Student: The target is a DUF6438 domain-containing protein from Sphingomonadales.

Target sequence: MKIKNMIAVGLMALAGCAAQQDGLEPPRLPGDVIRFTAGRCFGACPTYTVQVSPDGSGLLEPERNTSVPGATRFTLTQAQYRRLVATLAPHRPAAGTTKTIAHGKNCERFATDMPGYVVEWTRPGQATTRLEYQSGCMDARYGRLRVAIAAVPRILDVEPMLNPKALTP

Starting minibinder: MELKELIRRIKEENLYRFFQQNPHLTDLKEIVRVFMKVFGLEEYDEEEVKRIFKEEGFIKFNED

The two are predicted to dock like this:
């Protein structure tokens, strides 16, 4: 007796092995440590620094108008870290350089009461790559940058640490 | 209270969150329209609110 479909079963088993590509793979080797700093504004904006590592460790250091009293550790999934990297990648300056977007520097239309942001990408053995972005810059060409910057707290799940009203019963 | 003071109070408490939720807005006229809708100011004159934004607020916009 011959069973003709045994070869097809073998091919399906190979496809099944490819399906386990999710959280069982080794973590990626070291990428950038990303530091994101939110500066002061007029009014009650949260001011803080958050740093995330490719290993999924995070540290938020509050300054003013946050929901946490001091330095707060958190963790990221690899999916969150990769999403942050991808979201910021179009706006990353040339490696080892600083790009500044501020009134009179790469910006022609400026609103003064808005927070400034700093993004820093750091790897061992490499000069820091740095983006300095005054979010008061209203030039339309930075619209995607503003969307990306606004997304950072949401991607990292740190919004509850930054919203004082979230702590009110 | 006067409209100018009402706008000042709203901006002081909410301007950060307003732009967090509306990060793509860069045109003053559009900013004013969305601001008035979000904060329930539709009964007021849009051009007066725009003038207040230009003159009395802490945000200064150049003409397009």
């Amino acid at each position: 007796m011959k069973i003709k479909n045994m070869i097809a079963v073998g091919l399906m088993a190979l496809a099944g092995c490819a399906a386990q590509q999710d959280g069982l793979e080794p973590p990626r080797l070291p990428g950038d440590v990303i530091r994101f700093t939110a500066g002061r504004c007029f009014g009650a904006c949260p001011t803080y620094t958050v740093q995330v590592s490719p290993d999924g460790s995070g540290l938020l250091e509050p300054e003013r108008n946050t929901s946490v009293p001091g330095a707060t550790r958190f963790t990221l999934t690899q999916a969150q870290y990769r999403r942050l990297v991808a979201t910021l990648a179009p706006h990353r300056p040339a490696a080892g350089t600083t790009k500044t977007i501020a009134h009179g520097k790469n910006c022609e239309r400026f609103a003064t009461d808005m927070p400034g942001y700093v993004v820093e990408w750091t790897r061992p053995g490499q000069a820091t790559t740095r983006l300095e972005y005054q979010s008061g810059c209203m030039d339309a060409r930075y619209g995607r940058l503003r969307v990306a910057i606004a997304a950072v707290p949401r991607i990292l799940d740190v919004e509850p640490m930054l919203n004082p009203k979230a702590l009110t019963p | 209270m006067e409209l100018k003071e009402l706008i000042r109070r709203i901006k002081e408490e909410n301007l950060y969150r307003f732009f967090q939720q509306n990060p793509h807005l860069t045109d003053l006229k559009e900013i004013v329209r969305v601001f008035m809708k979000v904060f329930g100011l539709e009964e007021y004159d849009e051009e007066e609110v725009k003038r207040i934004f230009k003159e009395e607020g802490f945000i200064k916009f150049n003409e397009d």

Tutor: Every structure and binding effect we discuss is computed, and none is measured.

Student: Is the binder's R17→E with Q21→E deleterious to binding?

Tutor: No, the pair is predicted to be about neutral. The starting design has no reliable placement on the target. After these first-helix edits, E17 only grazes target K165 and E21 finds no lasting partner. The start remains the current lead.

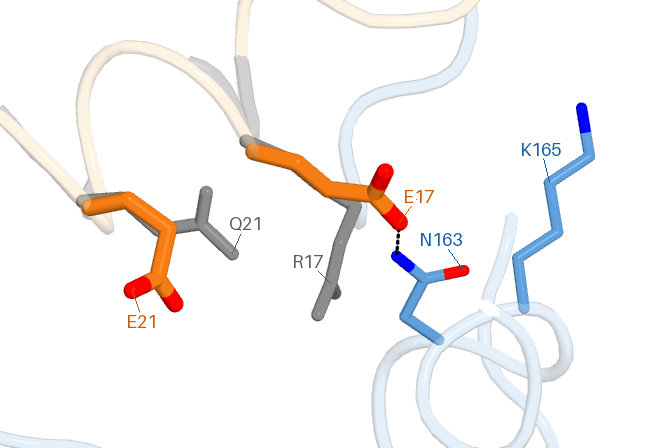
R17→E and Q21→E near target N163 and K165, with old side chains gray, new ones orange and target residues blue. Only one of the repeated predictions is pictured each time, with dashes for its possible hydrogen bonds; a bond that most other predictions lack is treated as absent in the text.

Student: Would ordering R17→E alone give me a better binder?

Tutor: No, an equivalent one is expected. With either charge at this position, the binder's placement stays uncertain, so we keep the start.

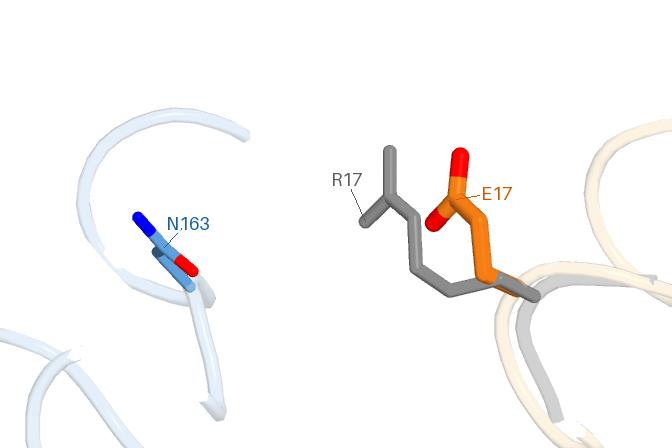
R17→E near target N163.

Student: Any binding benefit from I59→L with K60→R?

Tutor: Yes, a large predicted benefit. The binder now takes up a defined position, with its tail loop resting L59 on target A111 and brushing target F110, A111 and T112 with R60. Leucine's different branching may fit better than isoleucine's, but this step cannot separate the edits. Both enter the current lead.

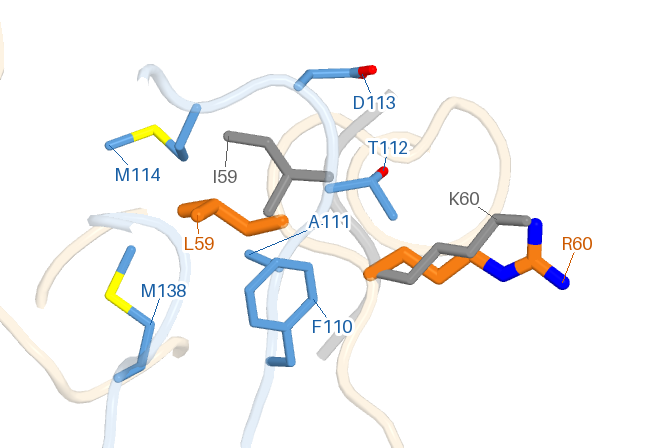
I59→L and K60→R beside target F110 through M114 and M138.

Student: Is T26→Y deleterious?

Tutor: Yes, severely so in the prediction. T26, in a binder loop, lies against target M138 and hydrogen-bonds through its backbone to target R109. With tyrosine, no dependable binding arrangement emerges, perhaps because the ring needs too much room. T26 stays.

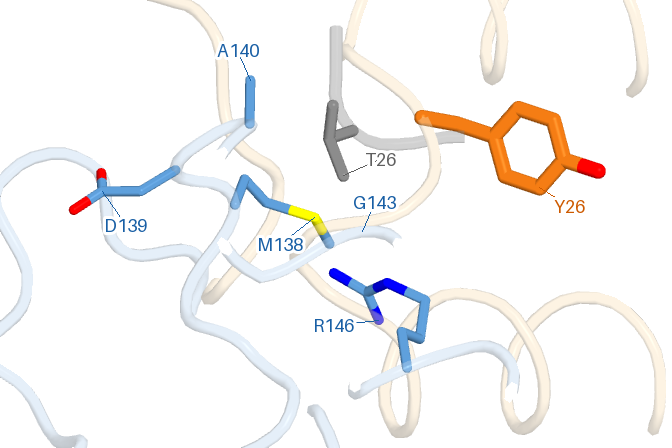
T26→Y, overlaid on the earlier pose, near target M138 and R146.

Student: Would N14→Y give me a better binder than the current lead?

Tutor: No, a much worse one is predicted. N14, in the first helix, has no persistent target contact, yet tyrosine leaves the binder without a clear placement. The contacts don't explain this. We keep N14.

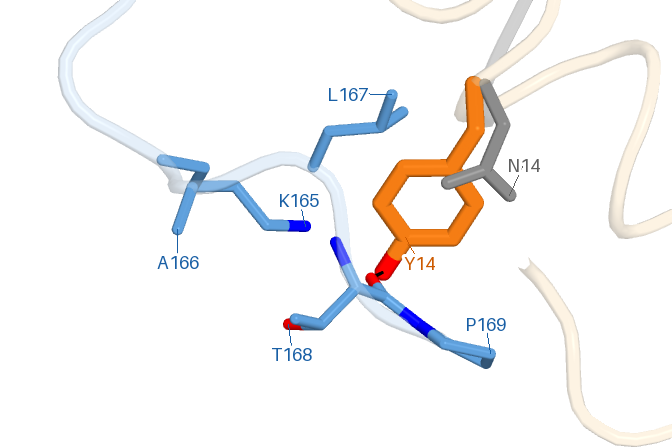
N14→Y near target K165 through P169.

Student: Any benefit from E12→I with Y16→E?

Tutor: None; the pair is a major predicted liability. In the first helix, E12 touches target F42 and makes a backbone-to-backbone hydrogen bond with target A44, while Y16 covers target C45 and P46. Afterward, the docking is unresolved. Replacing a ring with a charge on that nonpolar patch could be costly, but either edit might be responsible. Neither is kept.

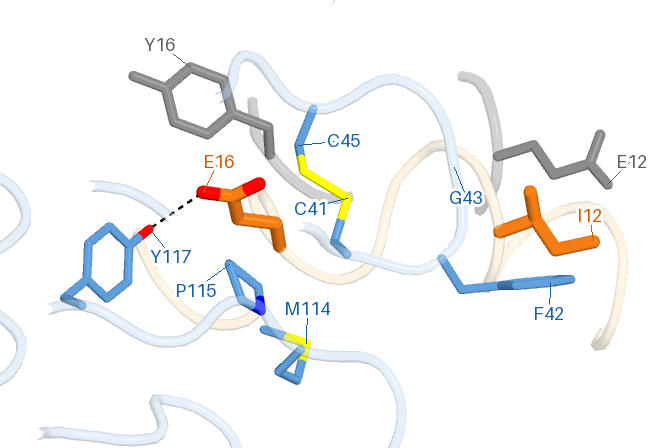
E12→I and Y16→E near target C41, F42, G43 and C45.

Student: Is L59→Y deleterious?

Tutor: Yes, the computed loss is large. L59 rests on target A111, whereas the tyrosine variant has no convincing placement. Since the isoleucine-bearing start also lacks one, this tail position may be particular about shape. Leucine stays.

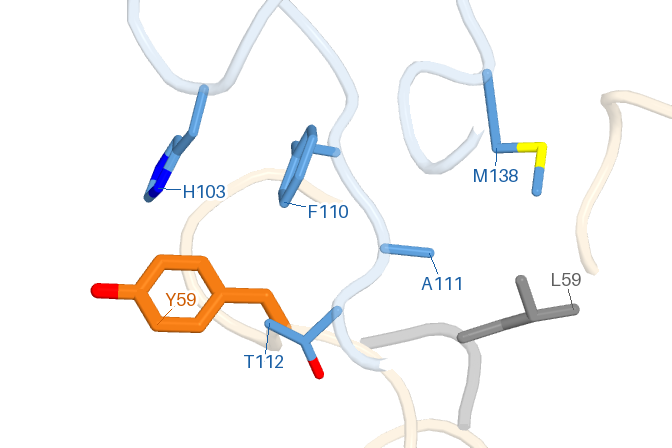
L59→Y, overlaid on the earlier pose, near target F110, A111 and T112.

Student: Would ordering H24→R get me a better binder?

Tutor: No, a worse one is expected. In the binder's loop, H24 skims target R146 and V147, while arginine settles against V147. Binder Q21 and F39 also gain target L167, and binder L15 gains target D113. But L15 loses target C41, and binder F58 loses its backbone hydrogen bond to D113. The interface seems to shift unfavorably, so H24 stays.

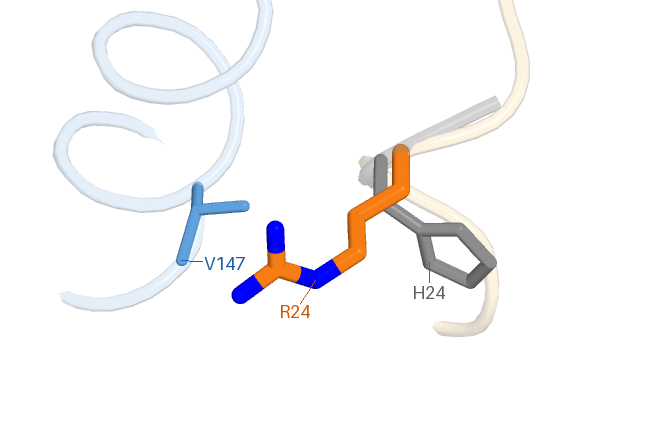
H24→R beside target V147.

Student: Any benefit from L28→F?

Tutor: None; it's a serious liability in the model. Either side chain at this second-helix position only grazes target R109. Meanwhile, binder L15 again loses target C41, and binder F58 its backbone bond to target D113. The ring may disturb the binder's own packing. We keep leucine.

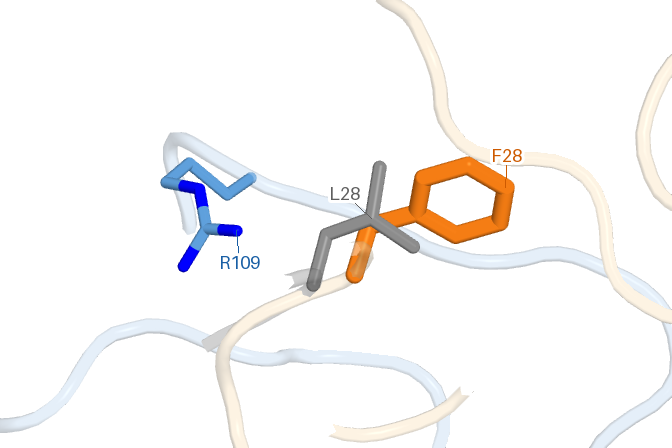
L28→F near target R109.

Student: Is K11→T deleterious?

Tutor: No, it is predicted to be advantageous. K11, in the first helix, touches target F42 and forms a salt bridge with target D113. Threonine keeps only the F42 contact, but the binder's tail gains: F58 meets target F42, R60's backbone hydrogen-bonds to target T112, and N62 lies against target F110. A shorter side chain may let the tail settle closer, outweighing the lost salt bridge. T11 joins the current lead.

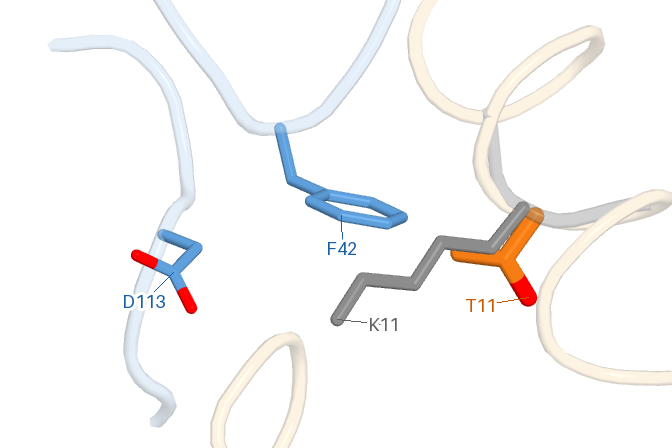
K11→T beside target F42 and D113.

Student: Would ordering L6→E improve on that?

Tutor: No, the prediction is a far worse binder. Neither residue holds a target contact, yet along the same helix R8 loses target F42, and L15 loses target C41 and M114. Leucine probably supports the binder's fold in a way a charged side chain cannot. It stays.

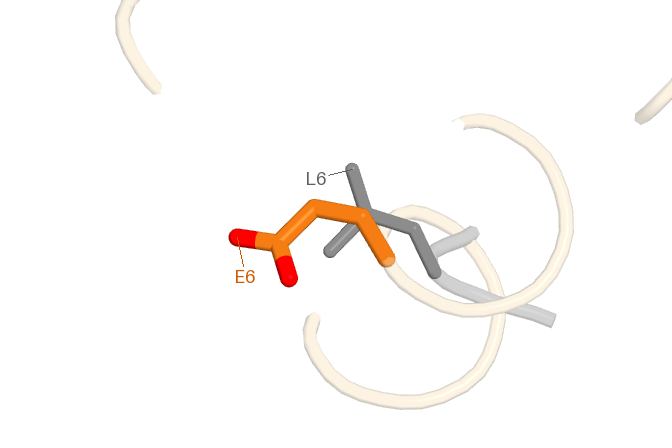
L6→E, with no target residue close enough to show.

Student: Any benefit from E12→Q?

Tutor: None; the predicted penalty is large. Glutamine still touches target F42, but the backbone bond to target A44 disappears. Binder R8 also loses F42, binder L15 loses target C41, and binder R60 loses its backbone bond to target T112. The contacts don't reveal why removing this charge matters so much. E12 stays.

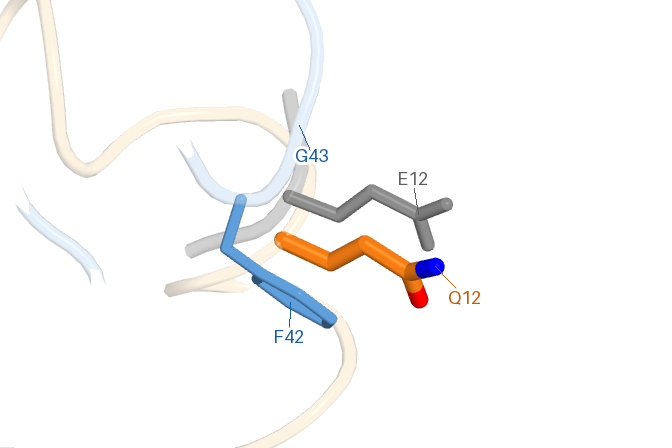
E12→Q beside target F42 and G43.

Student: Is E63→F deleterious?

Tutor: No, the model finds it advantageous. E63, in the tail, forms a salt bridge with target R109. Phenylalanine instead nestles against target R109, F110 and M138, and binder L59 gains target D113. Covering this largely nonpolar surface is probably worth more than an exposed charge pair. F63 enters the current lead.

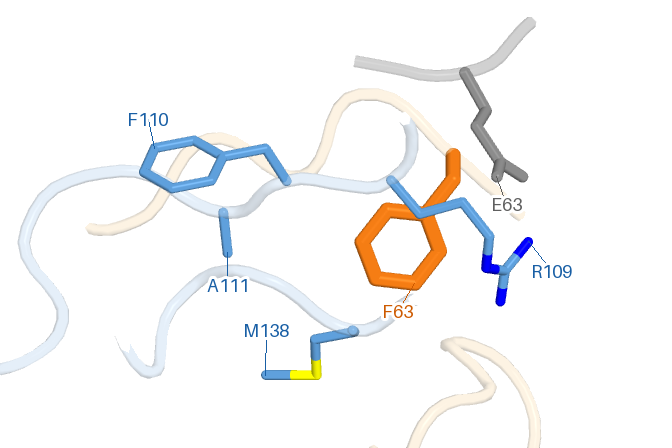
E63→F beside target R109, F110, A111 and M138.

Student: Would F63→W give me a better binder than I have now?

Tutor: No, a worse one is predicted. Tryptophan touches the same target residues, but binder T26 loses its backbone hydrogen bond to target R109. The larger ring may nudge that arginine aside without reaching anything new. We keep phenylalanine.

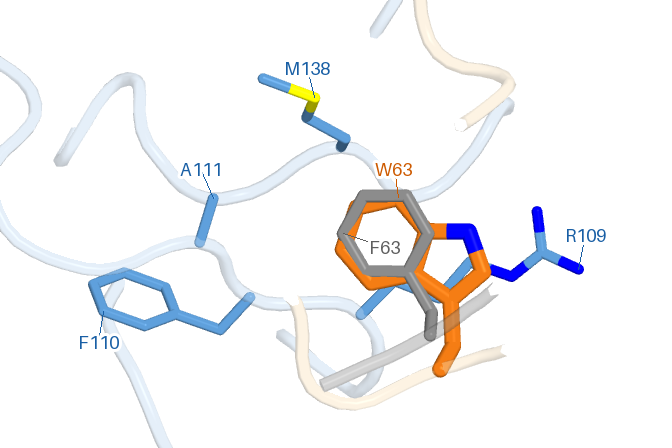
F63→W beside target R109, F110, A111 and M138.

Student: Any benefit from F19→K?

Tutor: None; a steep loss is expected. F19 reaches from the first helix to target M114 and M138, and with lysine the binder has no trustworthy placement. Methionines pack well around aromatic rings, and burying a charge there is probably expensive. F19 stays.

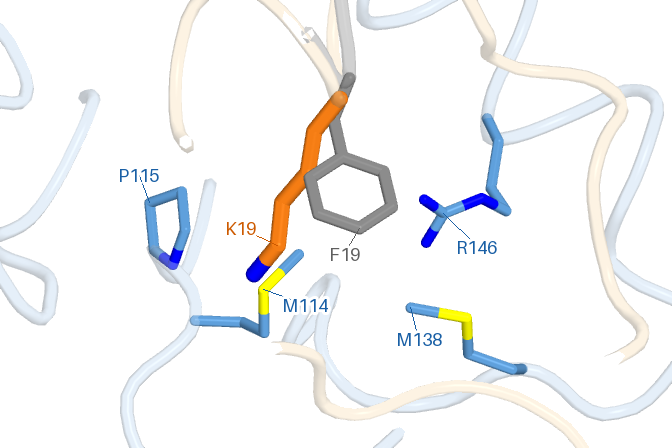
F19→K, overlaid on the earlier pose, near target M114, P115, M138 and R146.

Student: Is L25→F deleterious?

Tutor: Yes, heavily, by prediction. Both side chains at this loop position barely reach target M138 and R146. With phenylalanine, however, binder T11 and L15 lose target F42, and binder P23 loses target A150. The added bulk may shift the loop and the preceding helix. We keep leucine.

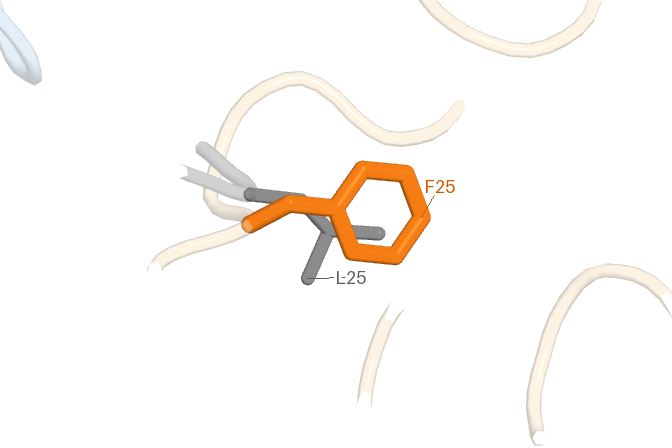
L25→F, with no target residue close enough to show.

Student: Would ordering Y16→E with N62→Y give me a better binder?

Tutor: No, a far worse one is expected. Y16 covers target C45 and P46. N62, in the tail, hydrogen-bonds to the backbone of target E108 and F110, and also meets F110 through packing and backbone pairing. The variant has no well-defined placement. Tyrosine probably cannot reproduce asparagine's short-reach bonds, but Y16→E never appears alone, so the blame remains unassigned. Neither edit is kept.

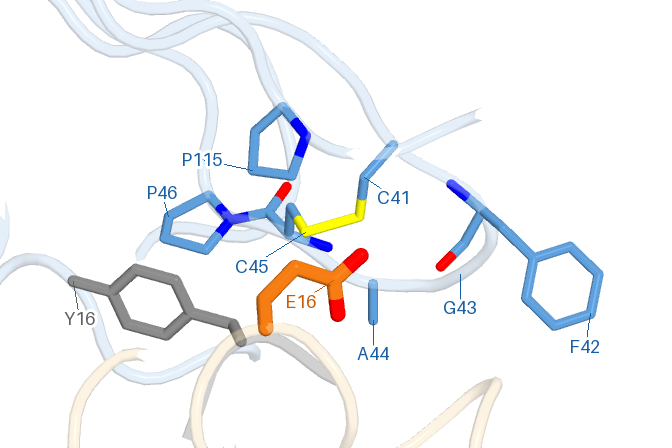
Y16→E, overlaid on the earlier pose, near target C41 through P46.

Student: Which design is best overall?

Tutor: The one carrying K11→T, I59→L, K60→R and E63→F. It is predicted to bind far better than the start, with a confidently modelled interface.

Final sequence: MELKELIRRITEENLYRFFQQNPHLTDLKEIVRVFMKVFGLEEYDEEEVKRIFKEEGFLRFNFD

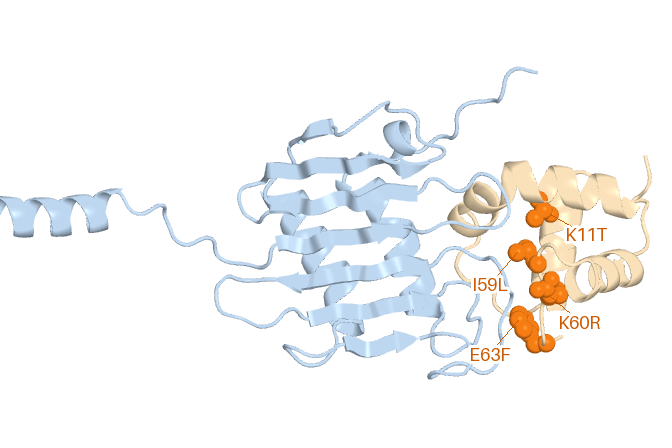
The final complex, with the target pale blue, the binder pale orange and side chains that differ from the start as orange spheres.

Student: What does this target want from a binder?

Tutor: The predictions favor a mostly nonpolar interface secured by backbone hydrogen bonds. Against the target's C41 to P46 loop, the binder's first helix presents R8, a small T11, an acidic E12, a hydrophobic L15 and an aromatic Y16, with the tail's F58 also meeting target F42. Binder F19 supplies a ring for target M114 and M138. Binder Q20 and P23 engage the target helix around R146 to A150, while a compact T26 and nonpolar I31 meet target M138.

Along target E108 to M114, they favor a tail with leucine at 59, backbone bonds from R60 and D64, a ring at 61, a short, polar N62, and phenylalanine over glutamate or tryptophan at 63.

They disfavor lysine at binder position 19, glutamine at 12, arginine at 24, and new aromatic bulk at 14, 25, 26, 28 or 59. They also disfavor charging L6, although it makes no steady target contact. Finally, a salt bridge need not be preserved: at binder positions 11 and 63, the modelled binding improves when one gives way to more packing.